# Editing a minibinder against a tail fiber assembly protein

The starting design is a 67-residue minibinder with three helices, the first two of which rest against a tail fiber assembly protein from an unclassified Arsenophonus. All structures and binding outcomes here are computed, not measured.

Target: MLDHRGKTVYDTNNRASCTVDYLGEIKTGFTLLAPSTQFDKRDGKKWVTDNQAVKADQINNANQTKLQLIDEAQSKITLLDRKVRLGMATNSEKTALRAWEMYSVKLNNIDTTTALDIEWPKKPH

Starting design: SNPPNPAQRRYYQQKLRQLRRLKRQSKDNPGLLPSLRRQLRQFQEQIRKFGFPQYMPEFEEIMRGVQ

The binder's first helix runs from target Ser36 and Thr37 to the target loop around Glu119. Its second helix returns along the target helix bearing Gln68, Thr65 and Asn61. Each trial edits the parent, meaning the best design so far, and every edited residue belongs to the binder.

## Trial 1

Problem: What happens when we edit Asn29 to Asp, in the loop between the first two helices?

Solution: Predicted binding is reduced, so Asn29 stays. Its amide hydrogen bonds to target Tyr103 and the backbone of target Pro121. Aspartate trades these for packing and a salt bridge with target Lys123, apparently a poor exchange.

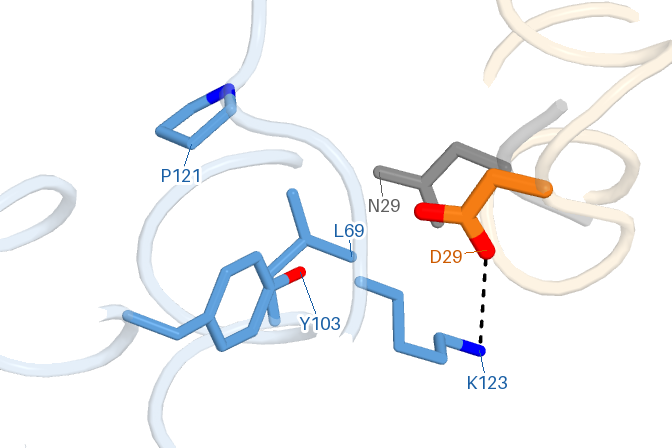
Asn29 (gray) to Asp (orange), with target Leu69, Tyr103, Pro121 and Lys123 in blue. Dashes in these pictures mark polar contacts in a single prediction; the description keeps to bonds found in a majority of the models.

## Trial 2

Problem: Gln39 to Asn shortens an amide in the second helix. What follows?

Solution: The modelled interaction gets weaker, and the parent stands. Glutamine lies against target Asn61, which asparagine hardly reaches, so length probably matters. Binder Arg38 and Gln46 also lose their packing against target Gln64 and Thr37, respectively.

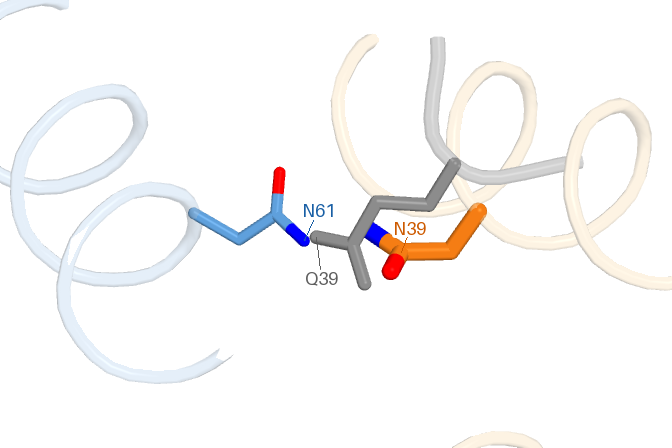
Gln39 to Asn, with target Asn61.

## Trial 3

Problem: What about Tyr12 to Glu in the first helix, together with Lys49 to Glu in the second?

Solution: The pair reduces predicted binding and is dropped. Position 12 loses its hydrogen bond to the backbone of target Ser36, and position 49 its glancing contact with target Tyr10 and Arg15. Either edit could be responsible.

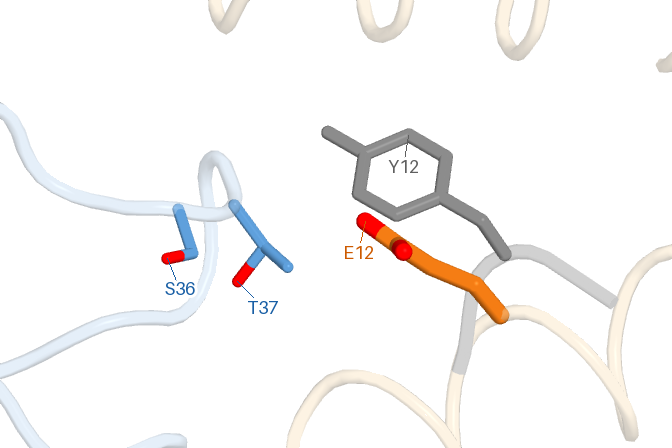
Tyr12 to Glu, with target Ser36 and Thr37.

## Trial 4

Problem: Ile62 to Leu moves a side-chain branch in the third helix. What is the effect?

Solution: Predicted binding is essentially unchanged, and Ile62 remains. Neither residue makes lasting contact with the target, which probably explains the indifference.

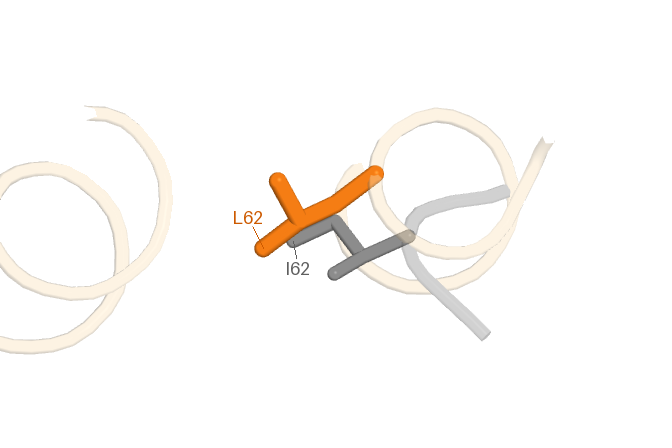
Ile62 to Leu, with no target residue close enough to draw.

## Trial 5

Problem: How does the first helix fare with Arg21 to Val?

Solution: The modelled interaction holds about level, and the edit is not kept. Arginine rests on target Asp117 and forms a salt bridge with target Glu119, while valine does neither. The bridge seems to bring little net benefit, perhaps because pairing charges means pulling them from water.

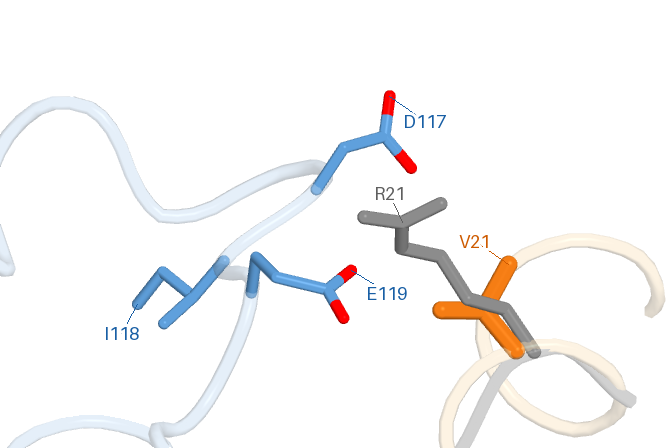
Arg21 to Val, with target Asp117, Ile118 and Glu119.

## Trial 6

Problem: Suppose we combine Tyr11 to Gln in the first helix with Leu32 to Asn in the second. What do you expect?

Solution: Predicted binding is greatly reduced, and both edits are discarded. In the parent, Tyr11 lies on target Thr37 and Val54, and Leu32 on target Trp120. The variant cannot be placed reliably, so its contacts are unknown. Lost hydrophobic packing is a plausible cause, but we cannot separate the two edits.

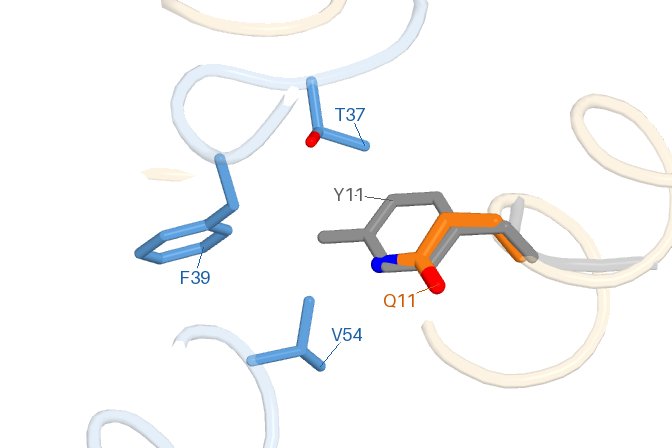
Tyr11 to Gln, laid onto the parent's pose, with target Thr37, Phe39 and Val54.

## Trial 7

Problem: Gln14 to Ile puts a hydrophobic side chain in the first helix. Does it matter?

Solution: Predicted binding stays much the same, and so we keep the parent. Glutamine only grazes target Leu116 and isoleucine finds no regular partner, suggesting a peripheral position.

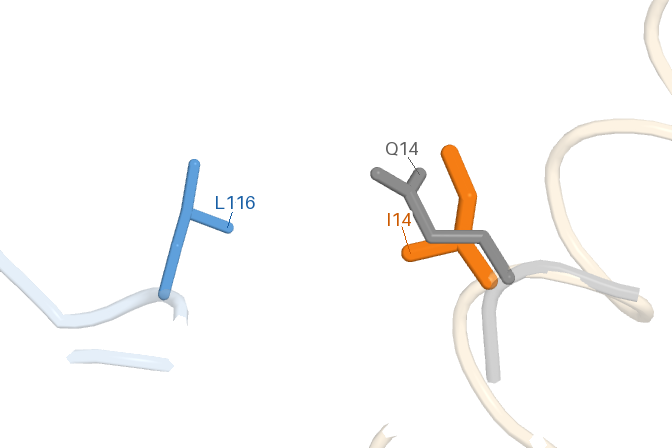
Gln14 to Ile, with target Leu116.

## Trial 8

Problem: What does Pro30 to Ile do at the start of the second helix?

Solution: It leaves predicted binding about unchanged and is not adopted. Both residues merely brush target Lys123. Binder Asn29 gains contacts with target Lys122 and Lys123, while binder Gln46 slips off target Thr37, with no evident net effect.

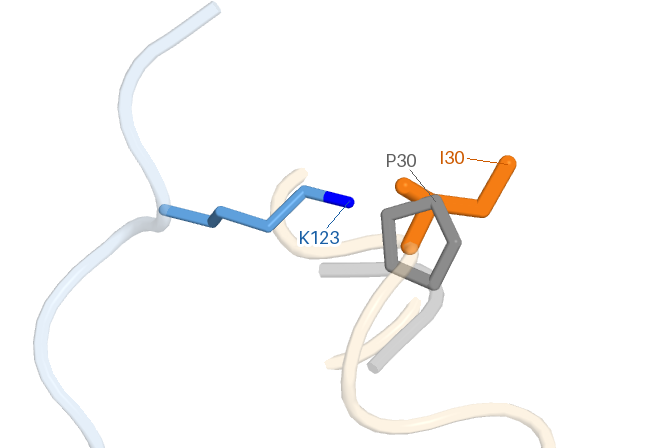
Pro30 to Ile, with target Lys123.

## Trial 9

Problem: Ala7 to Ser adds a hydroxyl early in the first helix. What follows?

Solution: The modelled interaction gets stronger, and this variant becomes the parent. Alanine has no stable contact, whereas serine hydrogen bonds to the backbone of target Thr49. Hydrogen bonds also appear from binder Asn5 to the backbone of target Trp47, and from binder Gln8 to target Asp40. The hydroxyl seems to settle this end against the target's strands.

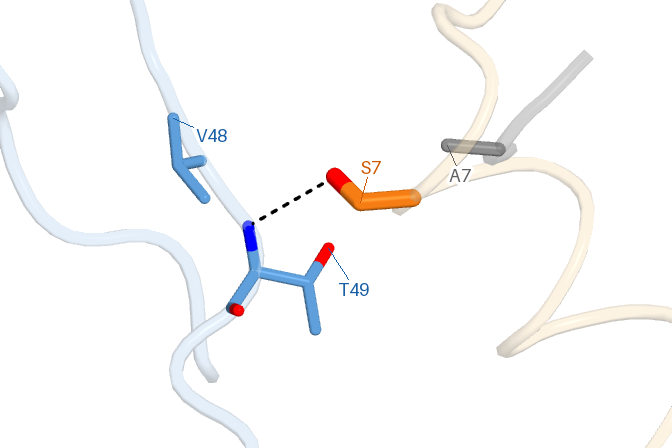
Ala7 to Ser, with target Val48 and Thr49.

## Trial 10

Problem: What comes of pairing Arg21 to His in the first helix with Phe50 to Tyr in the second?

Solution: Predicted binding is improved, and both edits carry forward. Histidine still rests on target Asp117 and replaces the salt bridge to target Glu119 with a hydrogen bond. Tyrosine covers target Pro35 through Gln38, as phenylalanine does. Elsewhere, binder Arg17 gains a salt bridge with target Asp117, and binder Gln18 meets target Gln58. This trial alone cannot assign the credit.

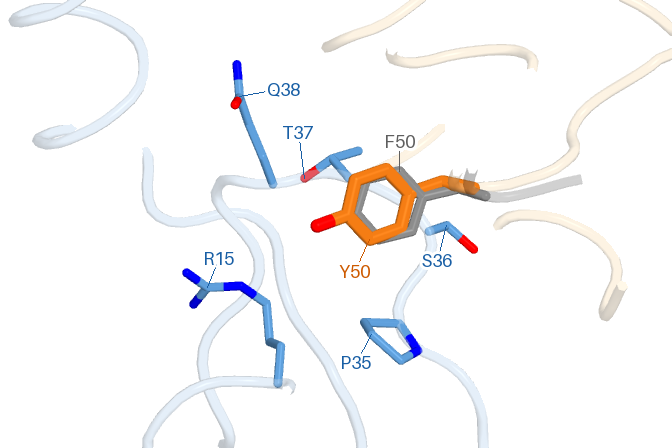
Phe50 to Tyr, with target Arg15 and Pro35 through Gln38.

## Trial 11

Problem: Tyr50 to Phe restores the earlier ring while His21 stays. What now?

Solution: Predicted binding is effectively unchanged, so the parent keeps Tyr50. Both rings cover target Pro35 through Gln38. The hydroxyl looks dispensable, which points to His21 as the likelier source of the previous gain.

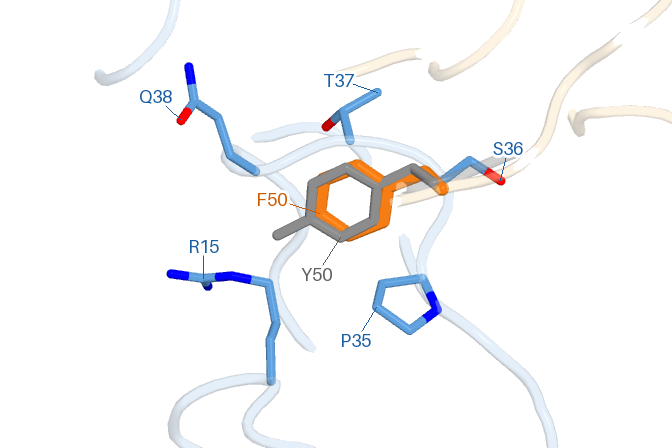
Tyr50 to Phe, with target Arg15 and Pro35 through Gln38.

## Trial 12

Problem: How does the second helix respond to Ser35 to Asn?

Solution: The modelled interaction weakens, and Ser35 is retained. Both residues hydrogen bond to target Thr65, but only serine also nestles against it. The salt bridge from binder Asp28 to target Lys122 disappears and binder Asn29 rearranges its contacts, suggesting that the larger amide disturbs the nearby loop.

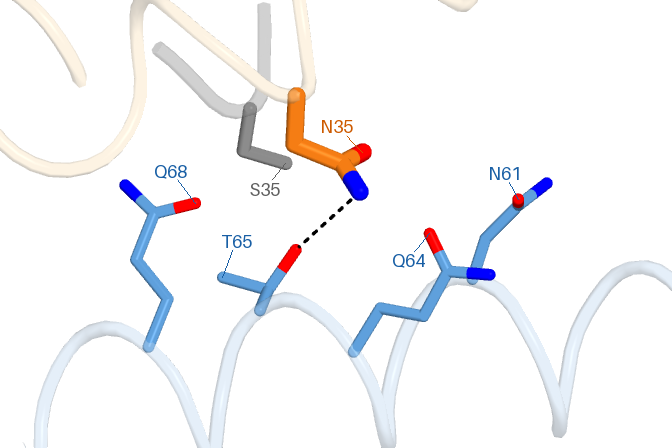
Ser35 to Asn, with target Asn61, Gln64, Thr65 and Gln68.

## Trial 13

Problem: Ser7 to Glu brings a longer, charged side chain to the first helix. What is your guess?

Solution: Predicted binding is reduced, so Ser7 stays. Glutamate leans on target Thr49 but loses the bond to its backbone, and the hydrogen bonds that binder Asn5 and Gln8 gain in trial 9 go too. Taken with alanine, this suggests the site favors a small hydrogen-bonding group.

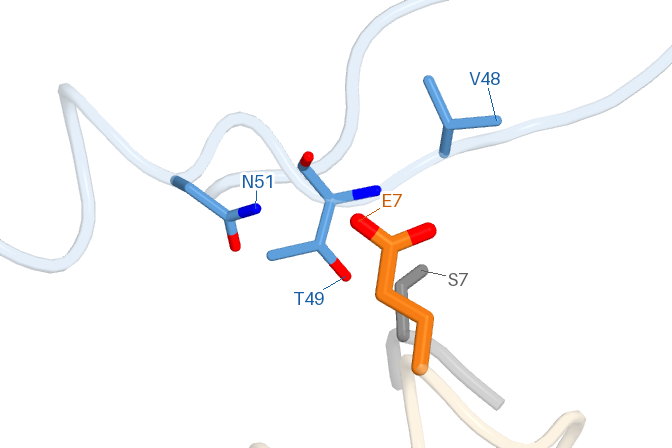
Ser7 to Glu, with target Val48, Thr49 and Asn51.

## Trial 14

Problem: Gln18 to Asn shortens an amide in the first helix. How does it compare?

Solution: The modelled interaction is about as strong, and Gln18 remains. Asparagine keeps contact with target Leu116 but not target Gln58, and binder His21 loses its hydrogen bond to target Glu119. Neither lost contact appears essential, so that bond hardly explains the gain in trial 10.

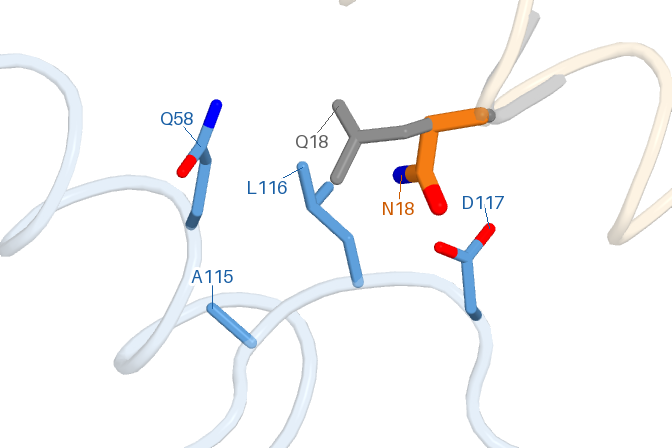
Gln18 to Asn, with target Gln58, Ala115, Leu116 and Asp117.

## Trial 15

Problem: What happens with Tyr11 to His, one ring for another in the first helix?

Solution: The edit reduces predicted binding and is set aside. In this parent, tyrosine spans target Thr37, Phe39, Thr49 and Val54. Histidine reaches only Thr37 and Phe39, so the smaller, more polar ring probably covers too little of the patch.

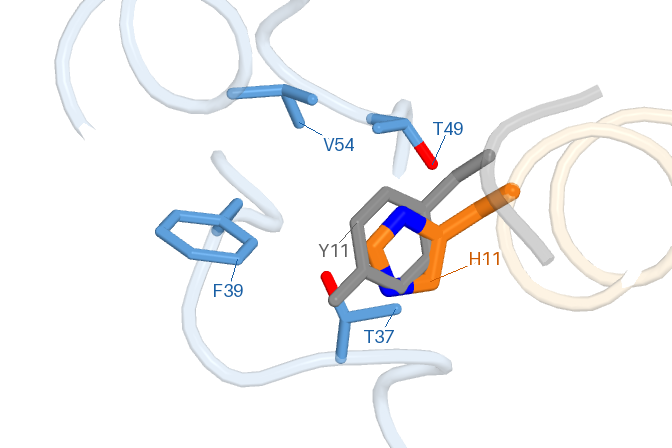
Tyr11 to His, with target Thr37, Phe39, Thr49 and Val54.

## Trial 16

Problem: Take Asn2 to Asp in the opening loop, with Tyr12 to Arg in the first helix. What results?

Solution: Predicted binding is about unchanged, and neither edit is kept. Position 2 touches target Leu33 either way. Arginine gives up tyrosine's packing on target Thr37 but preserves the hydrogen bond to the backbone of target Ser36. Glutamate loses that bond in trial 3, so a donor may matter more than a ring, although both trials include a second edit.

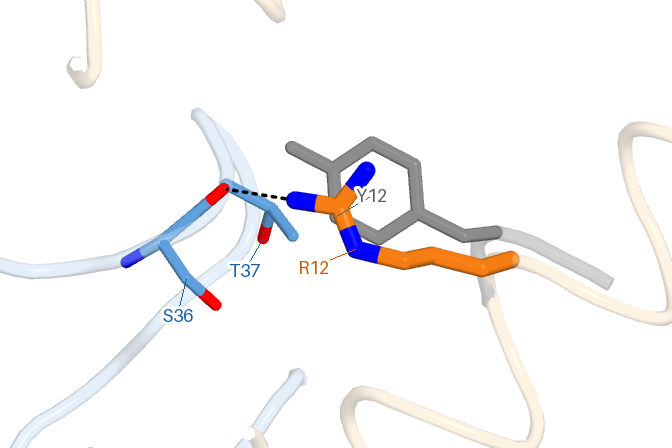
Tyr12 to Arg, with target Ser36 and Thr37.

## Trial 17

Problem: Phe52 to Gln swaps a ring for an amide in the loop after the second helix. What do you predict?

Solution: The modelled interaction gets stronger, and the edit is kept. Both residues sit against target Ser36, but glutamine also hydrogen bonds to it, plausibly a better match for this polar partner. Binder Asn2 gains a bond to the backbone of target Ala34, and binder Gln8 gains packing against target Thr37 and Asp40.

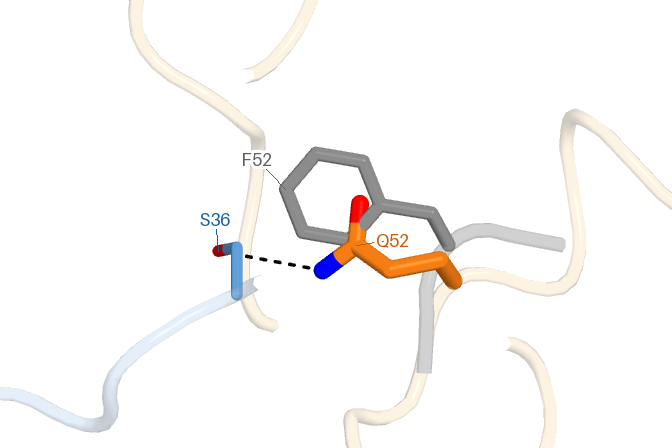
Phe52 to Gln, with target Ser36.

## What this target wants

The best design carries Ala7 to Ser, Arg21 to His, Phe50 to Tyr and Phe52 to Gln, and its predicted binding is greatly improved over the start.

Final design: SNPPNPSQRRYYQQKLRQLRHLKRQSKDNPGLLPSLRRQLRQFQEQIRKYGQPQYMPEFEEIMRGVQ

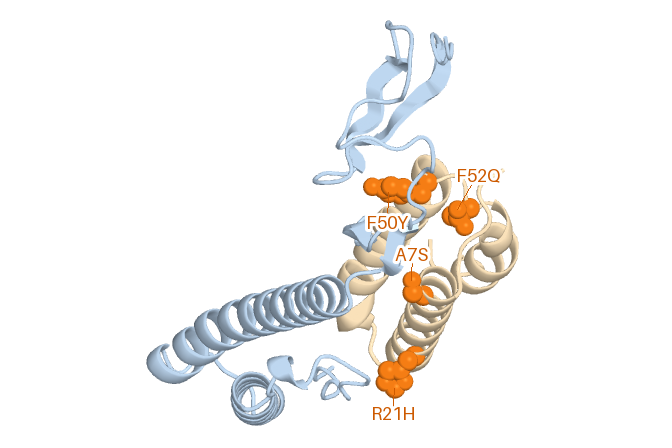
The final complex, with the target pale blue, the binder pale orange and side chains that differ from the start as orange spheres.

Around target Ser36 and Thr49, the predictions favor a mix of rings and hydrogen bonds on the binder: a small hydroxyl at position 7, a large aromatic at 11, probably a donor at 12, either phenylalanine or tyrosine at 50, and glutamine at 52. Along the target helix, they favor compact Ser35 and the full reach of Gln39. Against the target's last loop, they favor a neutral amide at 29, probably histidine at 21, and possibly a hydrophobic residue at 32, which is tested only in a pair. Binder positions 14, 18, 30 and 62 tolerate the edits tried.

The predictions argue against acidic side chains at 7 and 29, histidine at 11, and asparagine at 35 or 39. They also disfavor glutamates at both 12 and 49 and, most strongly, polar amides replacing Tyr11 and Leu32 together.